# Editing a minibinder against a thioesterase

The target was a thioesterase from a Crocinitomicaceae bacterium.

Target sequence: MIRKVAAMVHNYVVRVRYGETDQMGRVHHAAYLHYLETARIEMLRDSGCSYARIEAEGFLLPVIDLSIQYKGAVLYDDIIEVETTLVKLERVRLSFDYRLLVDKSLVSCARVTLACVSKDTLRPSALPDFVVNAIRGHDDFGA

Starting binder: EKFKFAPLISKAKNYEEVEKEHAKLMIDWRQNKISDKEFEKKQKELFKRLLGPNAKIHATFEKF

Structure prediction before any mutation:
């Protein structure tokens, strides 16, 4: 049985590894994209619609829009708290807002929009019902 | 019409290469070897290699 998650803000924690840092000991801007990806994958998993299941059911969720602000440095061995909120659920699109914090200080914020795509046609497709139901079954996000 | 997309970053075989290129780009930018506009353009190209050519990207940043 997949555990339900209370829905308005999801928290995911990651410890920065040495390989994610540059010669100056700071996390690369590209590594932040991986943190965002992992956070939304875990949020969807906790809601009962894992990315693995979505893909097994024949759908993909490519990124179509990224907005990100880099506000502060992150260092090796820092703990990043990723606060993720689903802010838009449409027939073919999802949007997530992110706040990344180190020691309660905001180091980055972002918005990612994904489109639902059928593996069979490689064209936009409606989000499958199990995804929509899992998300709405937790609460009315933003209501 | 078929949608062009990139795999998940966690599955991308080119992630390590892109990350290394980006690290060097950031060092050059911090050392003022390239302008803010040149950095923004090159960073966007690198992010599209991870996210796919159809991704619209807007990144803002403070030097540190």
């Amino acid at each position: 049985m997949i555990r339900k998650v209370a829905a308005m803000v999801h928290n995911y924690v990651v410890r920065v590894r040495y390989g994610e840092t540059d010669q100056m000991g700071r996390v690369h801007h590209a590594a932040y994209l991986h943190y965002l990806e992992t956070a939304r994958i875990e949020m969807l998993r906790d809601s009962g619609c894992s990315y693995a299941r979505i893909e097994a059911e024949g759908f993909l969720l490519p990124v179509i829009d990224l907005s990100i602000q880099y506000k502060g440095a992150v260092l090796y061995d820092d703990i990043i708290e990723v606060e993720t909120t689903l802010v838009k659920l449409e027939r073919v699109r999802l949007s997530f807002d992110y706040r990344l914090l180190v020691d309660k200080s905001l180091v980055s914020c972002a918005r990612v929009t994904l489109a639902c795509v059928s593996k069979d046609t490689l064209r936009p497709s409606a989000l499958p019902d199990f995804v929509v139901n899992a998300i709405r079954g937790h609460d009315d996000f933003g209501a | 019409e078929k949608f062009k997309f990139a795999p998940l970053i966690s599955k991308a075989k080119n992630y390590e290469e892109v990350e290394k290129e980006h690290a060097k780009l950031m060092i050059d930018w911090r050392q003022n070897k390239i302008s803010d506009k040149e950095f923004e353009k090159k960073q966007k190209e690198l992010f599209k290699r991870l996210l796919g050519p159809n991704a619209k990207i807007h990144a803002t940043f403070e030097k540190f």

All binding outcomes here were computed from predicted structures, and nothing was measured.

## Candidate 1: R30K+F47K+F64W

R30K+F47K+F64W left predicted affinity about level with the start, which remained the incumbent. In the binder's first helix, K30 lost arginine's salt bridge to target D22. In the second, K47 traded contact with target H29 and A30 for a hydrogen bond to Y70. The terminal W64 spread across target Y70 through A73, so gains and losses may have cancelled.

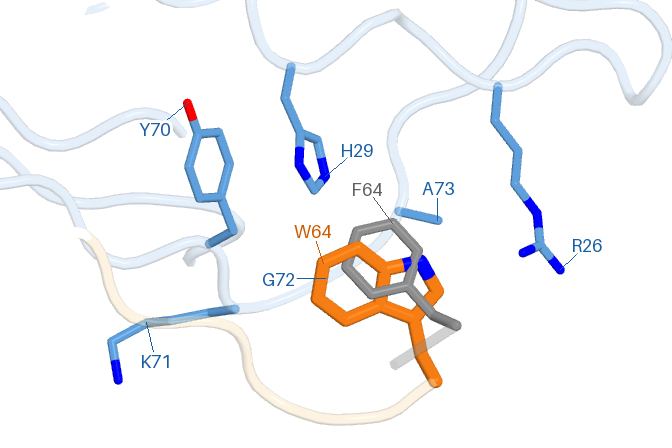
F64W, with the old side chain gray, the new one orange, and target residues including R26, Y70 and K71 blue. In every panel, a dashed line is a polar contact in that particular model; a bond that most other predictions lack is treated as absent in the text.

## Candidate 2: E62P

Predicted binding was essentially unchanged by E62P, which was not kept. Proline has no backbone NH, and this strand position lost its backbone hydrogen bond to target Y70. The ring rested against Y70 instead, perhaps compensating.

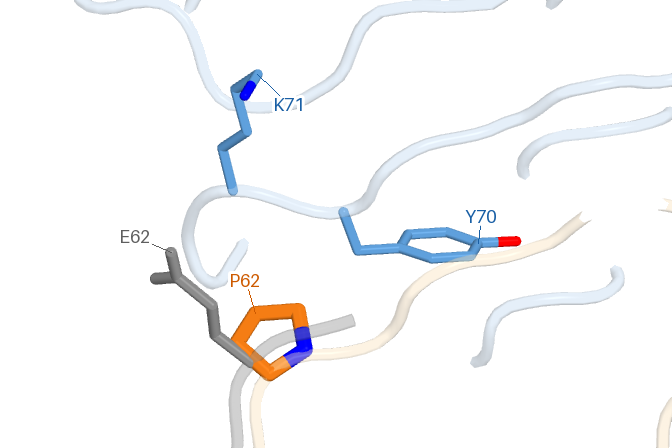
E62P beside target Y70 and K71.

## Candidate 3: F5L+Q43R+I57E

With F5L+Q43R+I57E, predicted affinity fell, and the incumbent stayed. Binder loop residue F5 had lain against target L60, P62 and L122, whereas the smaller leucine found no lasting partner. R43 lost glutamine's hydrogen bond to target H29, while strand residue E57 made fuller contact with target L66. Lost hydrophobic packing is a plausible cause, although no edit was isolated.

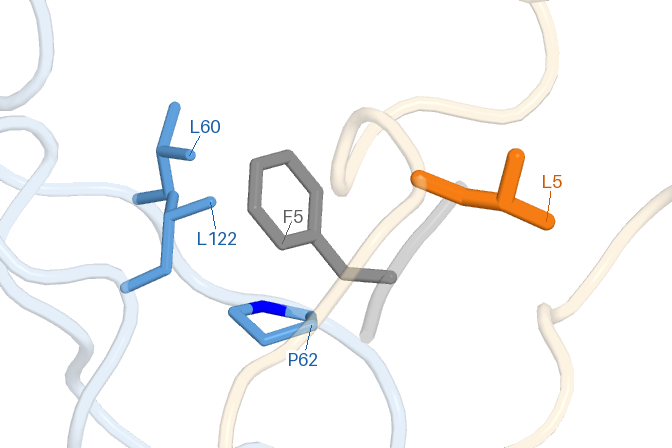
F5L near target L60, P62 and L122.

## Candidate 4: I9V+M26E+F64H

I9V+M26E+F64H gave a better predicted binder and became the incumbent. Loop residue V9 touched less of the target but kept its backbone hydrogen bond to target E37. In the first helix, E26 gained a hydrogen bond to the backbone of target H29, despite sitting near the negatively charged D22. H64 gave up contact with target G72 and A73. The new bond may have helped, but the gain belongs to the edits as a group.

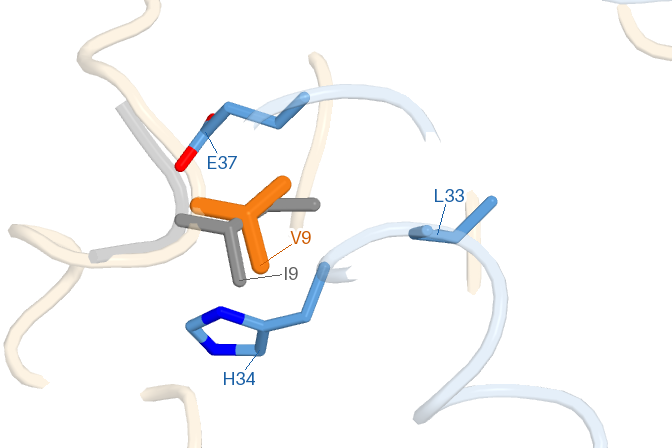
I9V alongside target L33, H34 and E37.

## Candidate 5: A6F

A6F ranked about even with the incumbent and was set aside. Neither side chain at this loop position engaged the target consistently, which suggests the added ring had little to bury itself against.

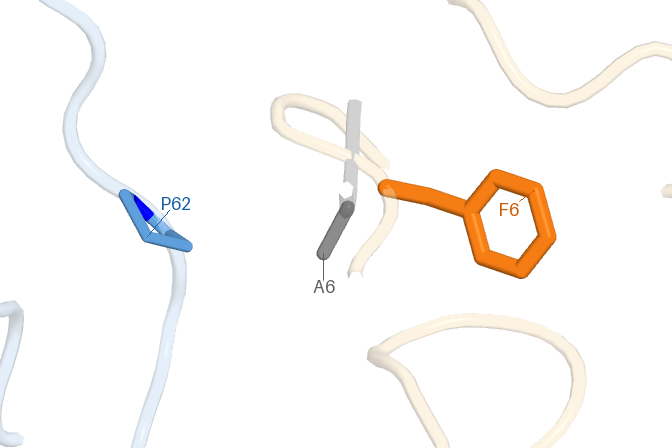
A6F shown with target P62.

## Candidate 6: L8M+V9I+K11R

Predicted affinity held steady with L8M+V9I+K11R, so the incumbent stood. These loop edits were conservative: M8 met the same target residues as leucine (E37, I41 and Y51), and R11 preserved the salt bridge to target E55. I9 shifted from target H34 to L33 with its backbone bond intact.

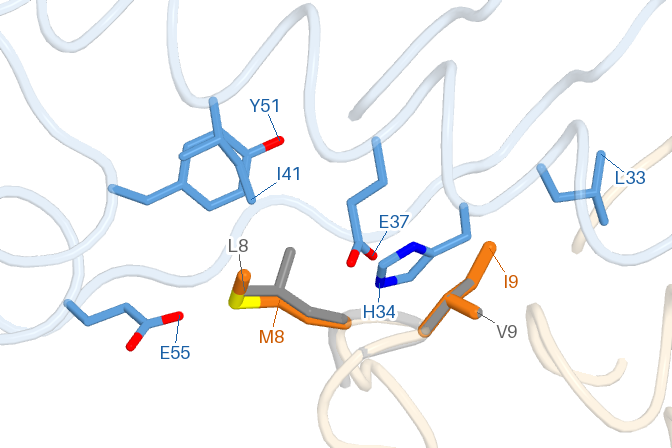
L8M+V9I among target L33, H34, E37, I41 and Y51.

## Candidate 7: F3M

F3M made little difference to predicted binding and was dropped. Loop residue F3 had covered target P62, I64 and V117 and formed a backbone hydrogen bond with L122, which methionine only grazed. Binder P7 picked up target L60, but the contacts do not really explain why the loss was tolerated.

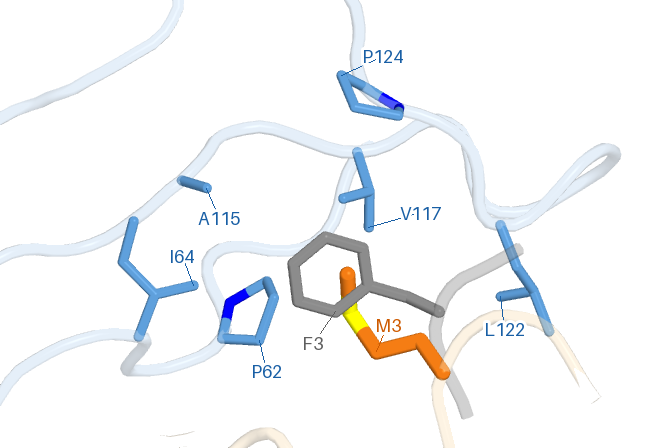
F3M near target P62, I64, V117 and L122.

## Candidate 8: V9H+K11R+H64W

V9H+K11R+H64W was a comparable predicted binder and did not displace the incumbent. H9 added hydrogen bonds to target E37 and the H34 backbone, R11 still paired with target E55, and W64 again lay along target Y70 through A73. The extra contacts brought no net predicted benefit.

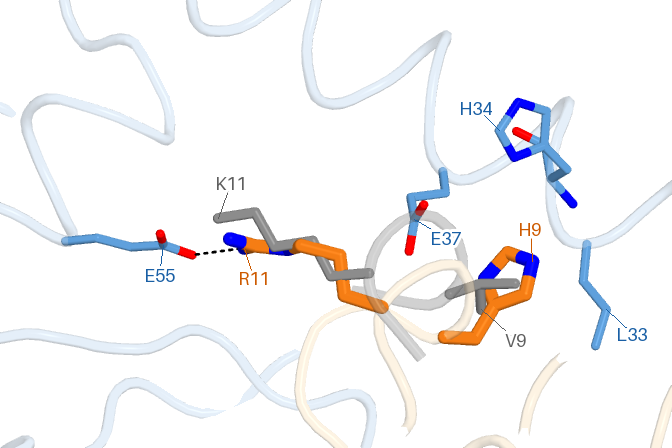
V9H+K11R with target L33, H34, E37 and E55.

## Candidate 9: E26G

Predicted binding was about as strong with E26G, and E26 stayed. Glycine lost the hydrogen bond to target H29 but also removed the like-charge pairing with D22, possibly an even trade. Glutamate therefore appeared dispensable, another reason not to credit it alone for the earlier gain.

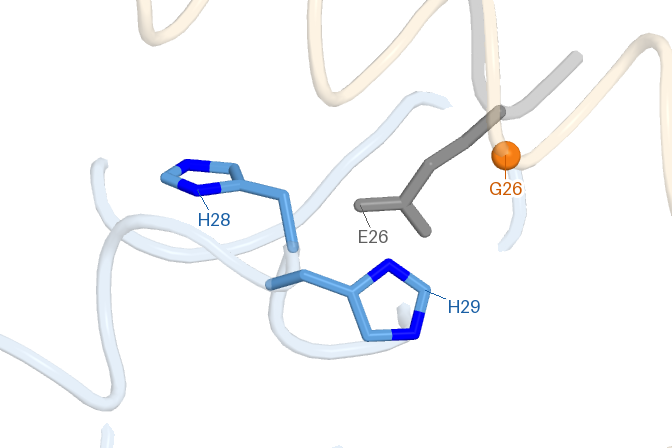
E26G next to target H28 and H29.

## Candidate 10: E19A

E19A was predicted to improve binding and was carried forward. In the first helix, glutamate had leaned on target H28, while alanine only brushed H28 and A30. Binder Y15 now reached target A30, as binder F47 lost it. Trimming the side chain may have let the helix settle closer, or spared the cost of partly burying a charge.

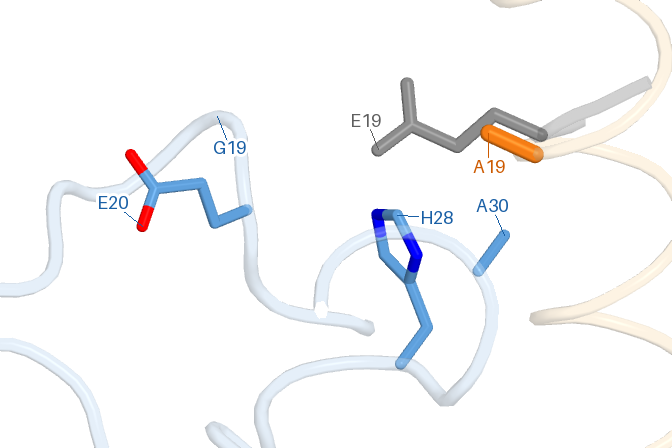
E19A with target G19, E20, H28 and A30.

## Candidate 11: F47D

F47D scarcely moved predicted affinity and was not adopted. Aspartate in the second helix kept contact with target L33 but lost H29. Binder L50 gained contact with target L33, and binder E26 added a hydrogen bond to target H29, which may have offset removal of the ring.

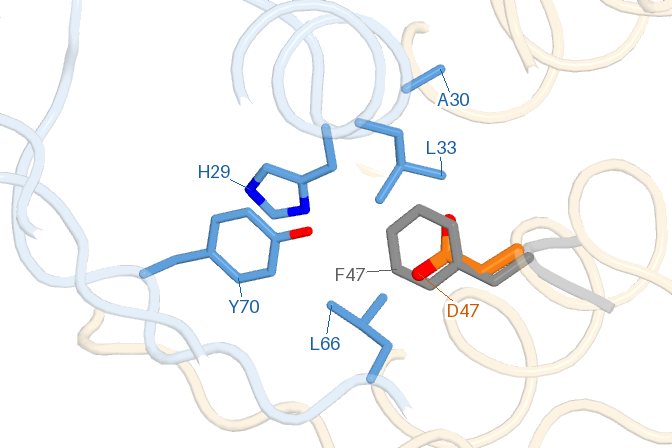
F47D among target H29, A30, L33, L66 and Y70.

## Candidate 12: K56R

K56R ranked alongside the incumbent, which stayed. Arginine kept this strand position's backbone bonds to target I64 and L66 and added a salt bridge to D65. Surface ion pairs compete with water, which may be why this one added so little.

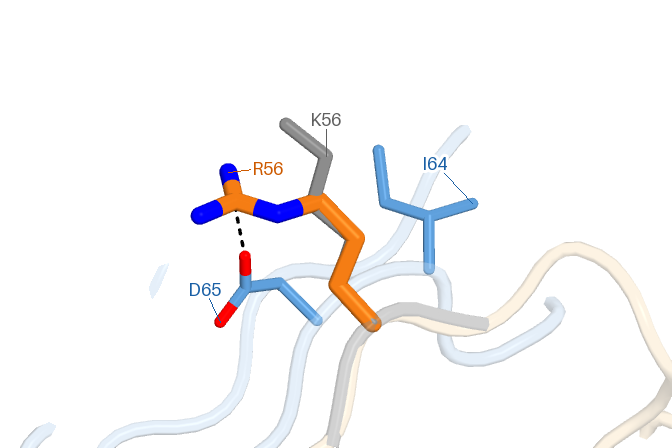
K56R beside target I64 and D65.

## Candidate 13: E1R

E1R had no clear effect on predicted binding and was left out. The binder's first residue lost its salt bridge to target R123 and only skimmed L122 through P124. A chain end can probably move away from an unfavorable charge at little cost.

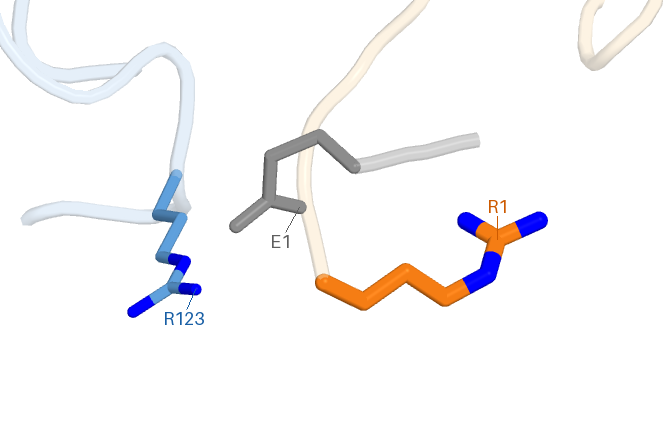
E1R near target R123, with the old binder overlaid on the new pose.

## Candidate 14: V9N+H22I+H58M

Predicted binding was weaker with V9N+H22I+H58M, and the incumbent held. I22 in the first helix and M58 in the strand kept their predecessors' contacts. Polar N9, however, lost valine's contact with target L33 and H34. Its neighbors loosened too: binder S10 lost its hydrogen bonds to target E37, and binder L8 left target Y51. This points to a disturbed loop, though V9N was not tested alone.

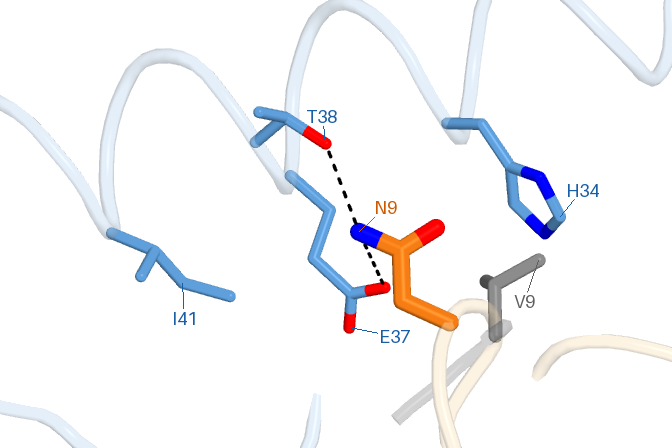
V9N near target H34, E37, T38 and I41, with the old binder overlaid on the new pose.

## Candidate 15: Q43H

Predicted affinity rose with Q43H, making it the incumbent. In the second helix, histidine gave up glutamine's hydrogen bond to target H29 and only lightly touched Y70. Binder F47 gained contact with target A30 and L66, while some other contacts disappeared. Repacking may have helped, but the contacts offer no clear explanation.

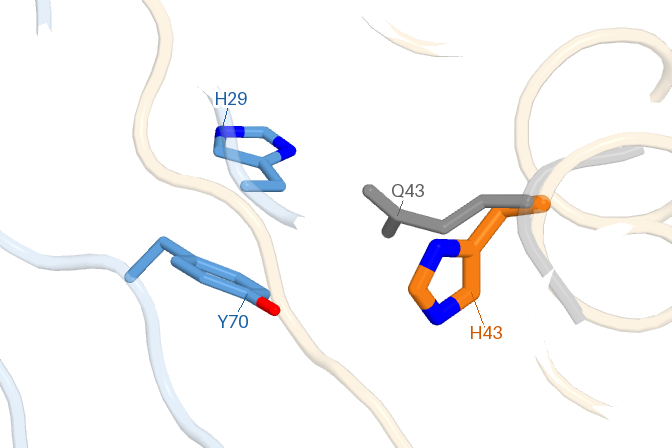
Q43H with target H29 and Y70.

## Candidate 16: E26D+L50R+T60I

E26D+L50R+T60I ranked far lower and was discarded. D26 still hydrogen-bonded to target H29 near D22, and I60 kept the strand's backbone bonds to target I68 and Y70. In the second helix, R50 pressed against target L33 and bonded to the A30 backbone, while binder Y15 lost its hold on target A30 and A31. The long, charged arginine may have crowded this patch, but the edits' effects cannot be separated.

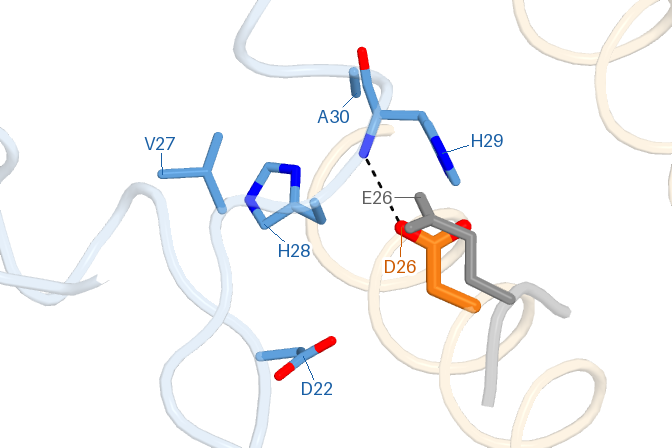
E26D near target D22, H28 and H29.

## The resulting design

The best design was candidate 15, carrying I9V+E19A+M26E+Q43H+F64H. Its predicted binding was far stronger than that of the start, and its interface was modelled with confidence.

Final binder: EKFKFAPLVSKAKNYEEVAKEHAKLEIDWRQNKISDKEFEKKHKELFKRLLGPNAKIHATFEKH

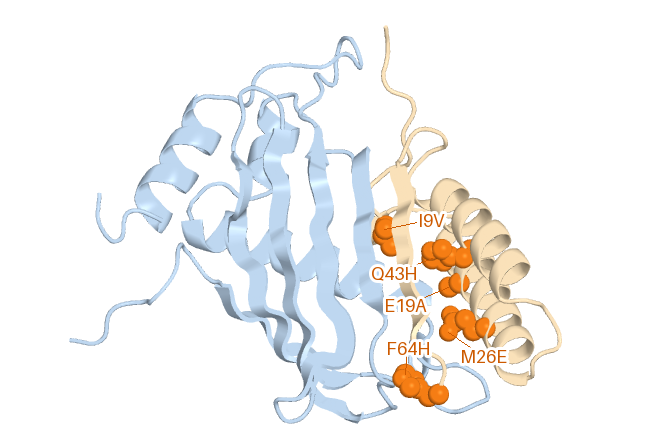
The final complex, with the target pale blue, the binder pale orange, and side chains that differ from the start as orange spheres.

## What this target wants

The predictions favor a binder strand whose positions 56, 58, 60 and 62 pair through the backbone with target I64, L66, I68 and Y70. In the binder's opening loop, they favor an aromatic residue at 5 against target L60, P62 and L122, a hydrophobic one at 8, and a residue at 9 that reaches target L33 or H34, as valine, isoleucine and histidine did. Binder S10 bonds to target E37, and either lysine or arginine at 11 pairs with target E55.

Around target H28 through H34, the modelled interface rests on binder Y15, H22, E26 and F47, although 26 and 47 each tolerated a drastic edit. The clearest preferences are alanine over glutamate at binder position 19 and histidine over glutamine at 43, since each raised predicted affinity alone.

The likeliest things to avoid are leucine at binder position 5, asparagine at 9 and arginine at 50, though each appeared only with other edits. Extra aromatic bulk at 6 and an added salt bridge at 56 earned no predicted gain.